# Designing a nanobody against Lmo1110

The target is the Lmo1110 protein from the Terrabacteria group, or possibly one domain of it: MSGLTAELYELGFNCGIELEIYIQDTGIYTSLIIEGFRKGVDEPYQYDFYKQTFYPHYPNKVTVYGEHLRPSQLIERVERYFINRKKYMSERRNNT

The starting nanobody, numbered sequentially rather than by an antibody scheme: QVQLVESGGGLVQPGGSLRLSCAASGFTDSILTVAWFRQAPGKEREGVSWLQLFLDSTTYVDSVKDRFTISRHNANNTVYLQMNMLKPEDTAIYYCAASKRLRRSENPEDWDYWGQGTQVTVSS

All structures and outcomes here are computed, not measured, with each effect judged from a predicted interface.

## The target's strands and the binder loops facing them

Trial 1 pairs L32F in the binder's CDR1 with F54L in CDR2, and the design ranks worse. In the starting design, binder L32 rests against target I21, while binder F54 covers a hydrophobic strand patch formed by target G16, I17, I21 and I23. The variant cannot be placed reliably. Leucine may cover that patch less well than a ring, but either substitution could be responsible.

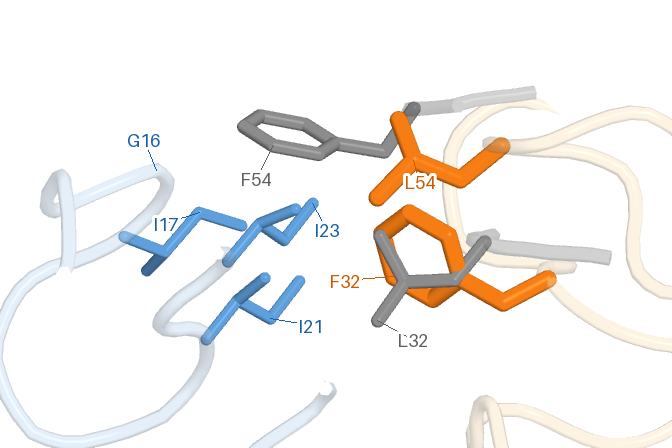
F54L and L32F near target G16, I17, I21 and I23, with old side chains in gray, new ones in orange and target residues in blue. Dashes in these pictures mark polar contacts in a single prediction; some don't hold up in repeat predictions, and the text doesn't count them.

Trial 2 combines R101N and R103F in CDR3. Predicted affinity falls sharply. Binder R101 forms salt bridges with target E35 and D48, while R103 pairs with target D48 and E67 and lies against Y50. Neither replacement carries a charge to complement this acidic surface, a likely reason why no dependable complex emerges.

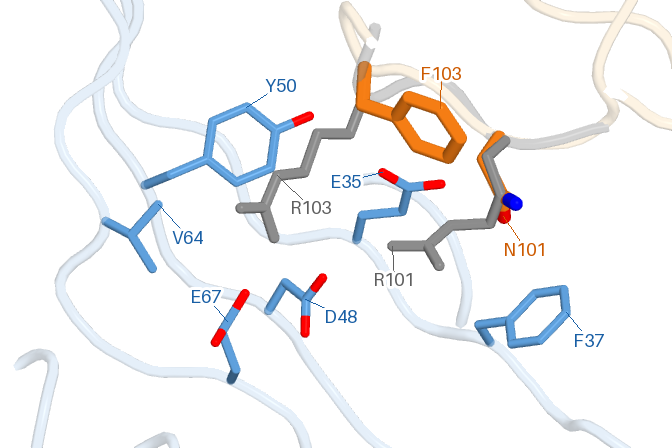
R103F and R101N laid onto the earlier design's pose, near target E35, D48, Y50 and E67.

In trial 3, R103I alone is predicted to bind much more weakly, and its placement is uncertain. Isoleucine could still supply the backbone hydrogen bond to target E35, but not the salt bridges to D48 and E67. The starting pose therefore seems poorly able to accept a hydrophobic side chain beside these acids.

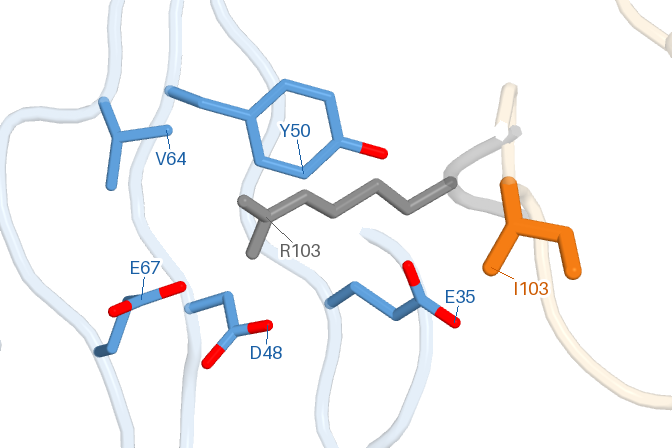
R103I laid onto the earlier design's pose, near target E35, D48, Y50 and E67.

Trial 4 makes Q52L in CDR2 and comes out far behind in the prediction. Binder Q52 hydrogen-bonds to the target's own Q52, a strand residue. Leucine is similar in size but lacks the amide, and the variant has no clear binding position, suggesting that this polar pairing helps locate the loop.

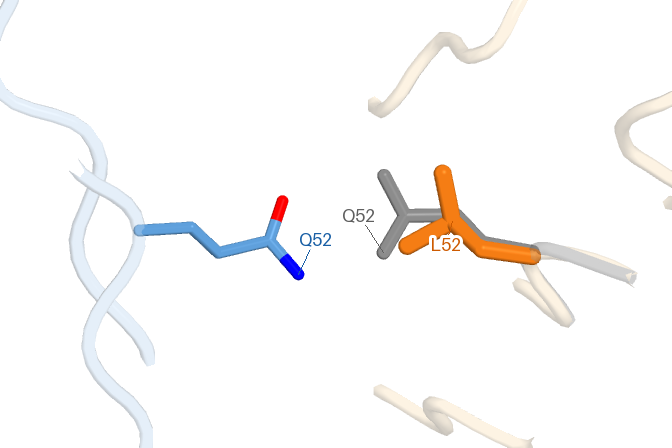
Q52L laid onto the earlier design's pose, beside target Q52.

The CDR2 pair L55A and S57A, in trial 5, is expected to reduce affinity. Binder L55 only grazes target I23, I33 and Q52, and binder S57 lightly brushes target Q52. The variant's orientation is unresolved. Alanine may give up useful hydrophobic bulk at position 55, though such faint contacts explain little.

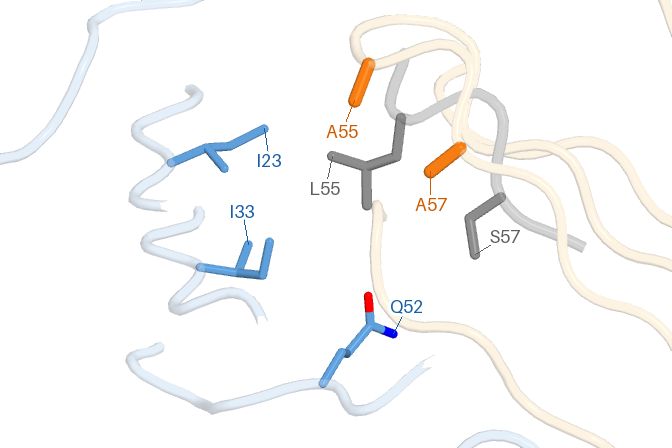
L55A and S57A near target I23, I33 and Q52.

Trial 6 enlarges the same binder leucine with L55Y, which also ranks worse and yields no trustworthy pose. A rigid ring with a hydroxyl group may fit the space beside target I23 and I33 less well than a compact aliphatic side chain.

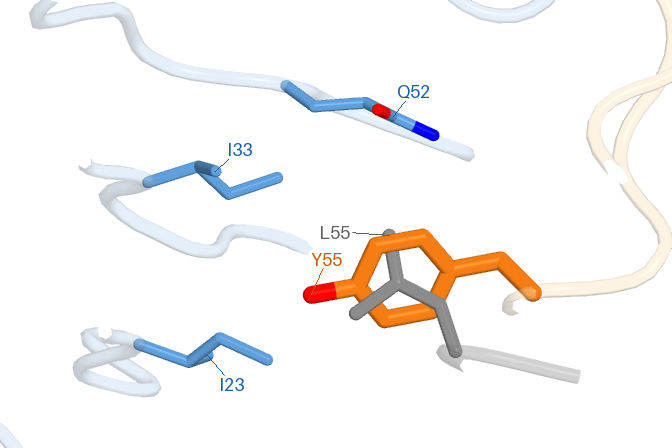
L55Y near target I23, I33 and Q52.

With E106R in CDR3, trial 7, predicted affinity falls. Binder E106 has no persistent contact with the target in the starting design, and the variant is not docked with any certainty. The contacts do not explain this result.

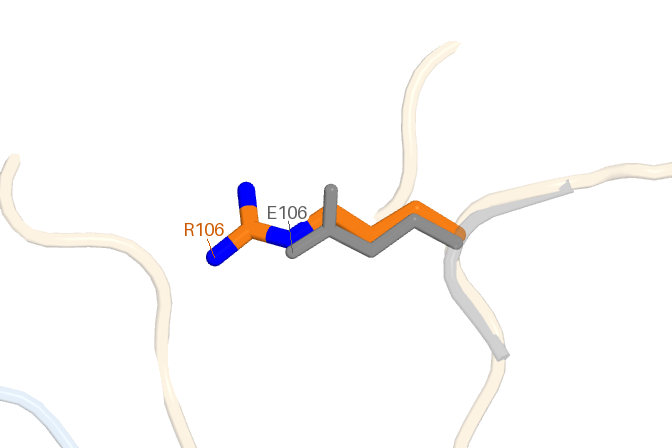
E106R laid onto the earlier design's pose, with no target residue close enough to be drawn.

Trial 8, R101S with L102R, is predicted to bind far more weakly. Binder L102 sits against target I21 and E35, and its backbone hydrogen-bonds to E35. The pair removes the charge from position 101 and puts one in place of this leucine, leaving no reliable complex. Apparently the charge cannot simply move along the loop, although the two effects are not separated.

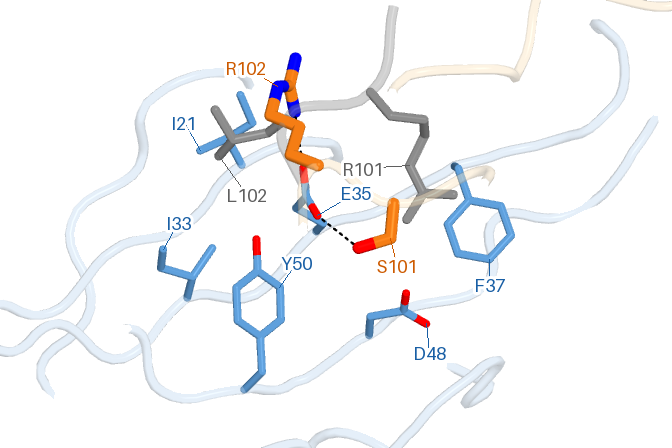
L102R and R101S near target I21, I33, E35 and D48.

## Around target Q52 and N60

Trial 9 introduces S57I and R104P, and the variant comes out behind in the prediction. Binder S57 makes only glancing contact with target Q52, as does binder R104 with N60 in a target loop. No convincing pose results. Proline could constrain the CDR3 backbone, but the contacts point to neither substitution.

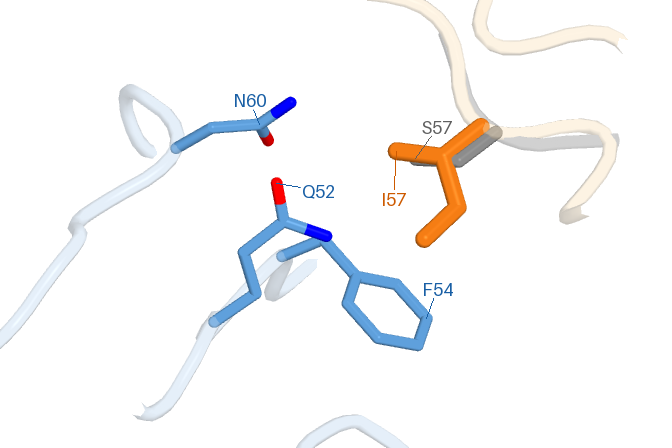
S57I near target Q52, F54 and N60.

In trial 10, R103L with R104A is expected to reduce affinity, again without a well-defined complex. Leucine cannot reproduce the salt bridges from binder R103 to target D48 and E67, whereas R104 has little contact to lose. This agrees with trial 3, though the contacts do not show why the drop is smaller here.

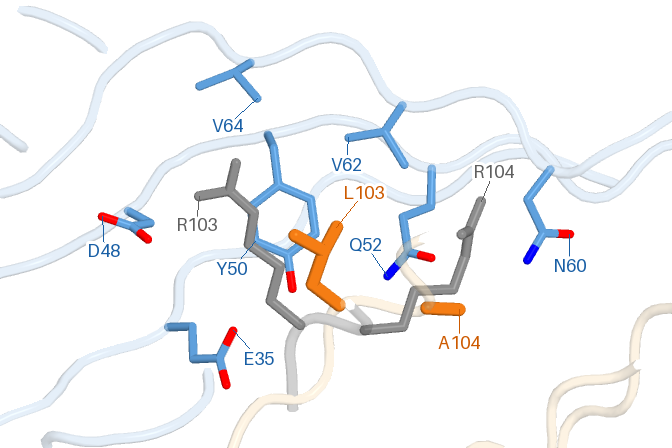
R103L and R104A near target E35, D48, Y50, N60 and V62.

Q52F and S57L together rank worse in trial 11. Both put hydrophobic binder side chains near target Q52, and phenylalanine cannot keep the glutamine's hydrogen bond. That loss is a plausible cause, but the variant's position is too uncertain to show what either new residue does.

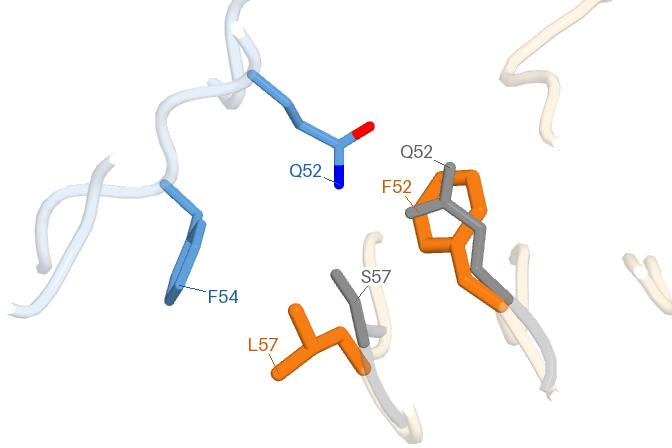
S57L and Q52F laid onto the earlier design's pose, near target Q52 and F54.

Trial 12 joins Q52T to L102R, and predicted affinity falls steeply. Threonine is polar but may be too short to reach target Q52, while arginine replaces the leucine lying on target I21. Either could account for the lack of a settled pose. The starting design is still the reference.

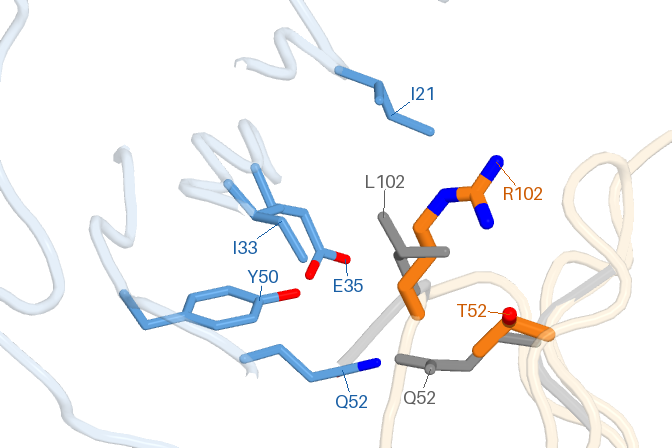
L102R and Q52T laid onto the earlier design's pose, near target I21, E35 and Q52.

Trial 13, L32R with R104I, is predicted to bind more tightly. Binder position 32 trades packing on target I21 for a salt bridge with neighboring E20. At position 104, isoleucine packs against target V62, where arginine only skimmed N60. Binder R103 also gains a backbone hydrogen bond to target Y50 and contact with V62.

Each new side chain suits its partner, charge against opposite charge and aliphatic against aliphatic, so both may contribute. The pair is carried forward in the new reference.

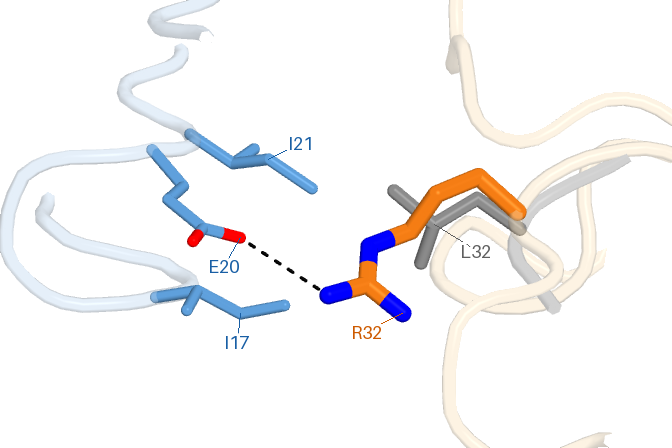
L32R near target I17, E20 and I21.

In trial 14, T59I in CDR2 is expected to enhance affinity. The binder's threonine packs against target N60; isoleucine keeps that contact and also reaches F54 in a target loop. Binder I104 now meets target F54 too, while binder R103 loses touch with V62.

Isoleucine retains threonine's branched shape with more nonpolar surface, which probably helps bury the target's aromatic ring. As the only substitution, T59I earns the credit and joins the reference.

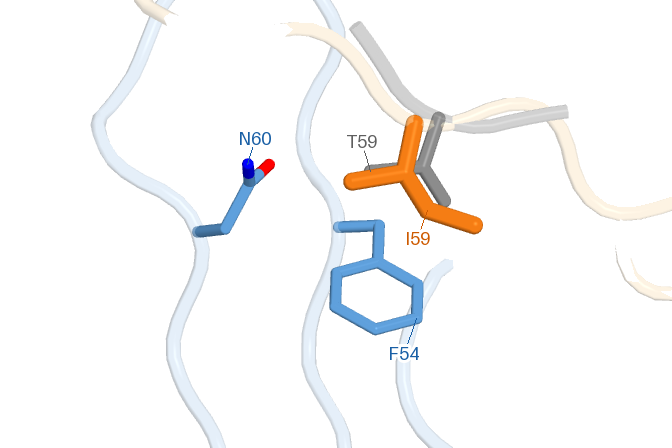
T59I beside target F54 and N60.

## From the acidic patch to the target's loops

Trial 15 combines L55I and R103N, and comes out far ahead in the prediction. Binder I55 packs on target I23, as the leucine does in the reference. N103 makes no lasting contact, giving up the arginine's salt bridges to target D48 and E67, its packing on Y50 and its backbone hydrogen bonds to E35 and Y50.

The nanobody also changes pose. Binder framework residue D62 now packs on target P56 and hydrogen-bonds to the side chain and backbone of H57. Contacts from binder I59 and Y60 to target N60 disappear, as does the hydrogen bond from binder K65 to the backbone of target Y58.

R103 thus seems important to the earlier pose but dispensable in this one. A small polar residue may allow the shift, though its effect cannot be separated from that of L55I. Both substitutions enter the reference.

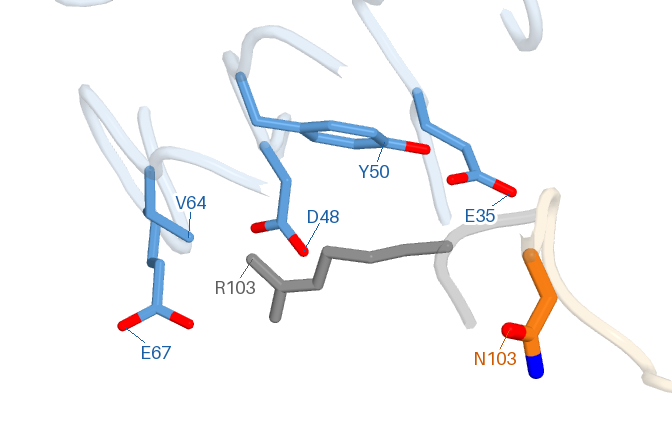
R103N near target E35, D48, Y50 and E67.

Trial 16 makes R32N and I104V, and ranks far worse. In the reference, binder R32 lies on target I17 and pairs with E20. Binder I104 packs against target Q52, N60 and V62, with a backbone hydrogen bond to N60. The variant cannot be positioned dependably. Losing the salt bridge, shortening the hydrophobic side chain, or both could be the cause.

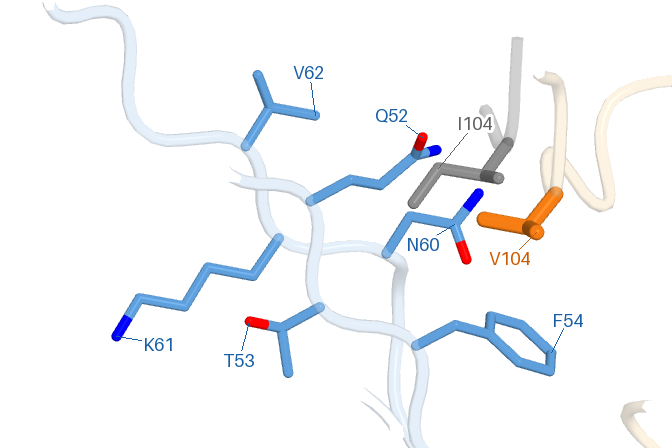
I104V near target Q52, F54, N60 and V62.

For I55N with E106Q, trial 17, predicted affinity falls a long way. Binder N55 no longer holds the contact with target I23. In the reference, binder E106 packs on target P59 and N60 and hydrogen-bonds to the N60 backbone, but Q106 only brushes these residues. Hydrogen bonds from binder Q52 to target Q52 and binder K65 to target Y29 also vanish, although binder I104 gains contact with target F54.

An amide is probably a poor partner for hydrophobic I23, and a weaker hydrogen-bond acceptor than a carboxylate at position 106. The share of each is unknown.

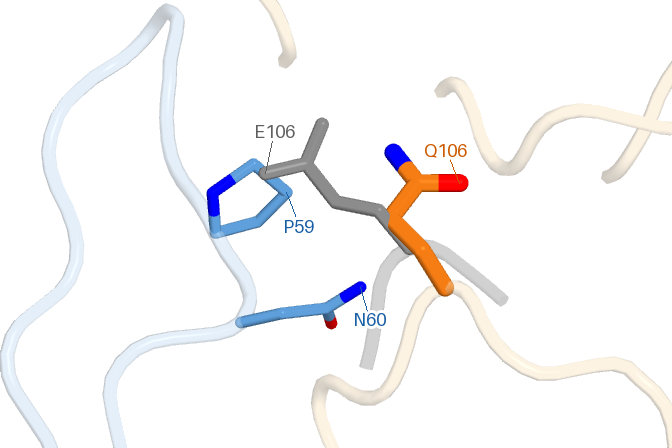
E106Q beside target P59 and N60.

Trial 18, F54Y with R101P, is expected to reduce affinity greatly, and no credible pose is found. Tyrosine adds a hydroxyl to the binder ring that packs on target I17 and I21. Proline removes the salt bridges to target E35 and D48 and restricts the backbone. The latter looks the more disruptive, but the trial does not isolate it.

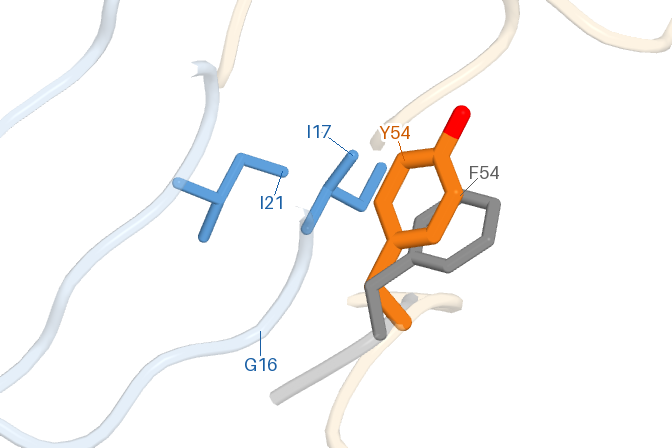
F54Y laid onto the earlier design's pose, near target G16, I17 and I21.

In trial 19, I104R with E106Y is predicted to bind much more weakly. Arginine returns a charge to the binder position that packs on target V62, and tyrosine replaces the carboxylate that hydrogen-bonds to the backbone of target N60. The variant's placement is unclear, plausibly because both contacts with this region suffer together.

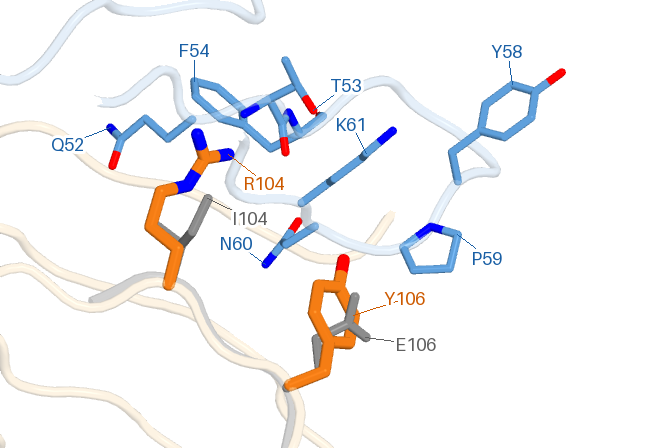
I104R and E106Y laid onto the earlier design's pose, near target Q52, F54, P59 and N60.

## What the target wants from a binder

The best design is that of trial 15, carrying L32R, L55I, T59I, R103N and R104I. It ranks far better than the start, and its predicted interface is confident.

Its sequence is: QVQLVESGGGLVQPGGSLRLSCAASGFTDSIRTVAWFRQAPGKEREGVSWLQLFIDSTIYVDSVKDRFTISRHNANNTVYLQMNMLKPEDTAIYYCAASKRLNISENPEDWDYWGQGTQVTVSS

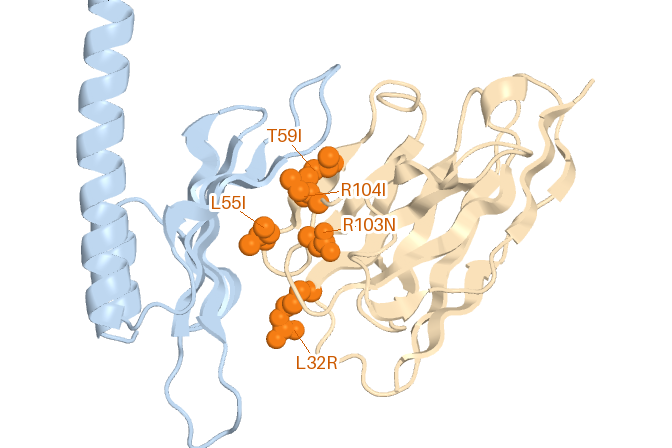
The whole final complex, with the target pale blue, the binder pale orange and side chains that differ from the start as orange spheres.

The predictions favor hydrophobic side chains over the target's exposed nonpolar residues. Binder F54 covers target I17 and I21, I55 meets I23, and L102 lies on I21 and I33. Binder I59 packs on target F54, and binder I104 on target V62.

They also favor precisely placed charged and polar groups: binder R32 opposite target E20, R101 opposite E35 and D48, and glutamine at 52 opposite target Q52. In the final pose, binder E106 hydrogen-bonds to the backbone of target N60, while framework D62 and K65 engage target H57 and Y29, respectively. Those framework residues are never varied, and many other preferences rest on paired substitutions.

The predictions argue against removing the charge at binder position 101, adding one at 102 or 104, replacing Q52 or E106, or putting tyrosine or asparagine at 55. Hydrophobic replacements at 103 fare poorly in the starting pose, whereas asparagine, alongside I55, suits a shifted pose that does without that position's salt bridges.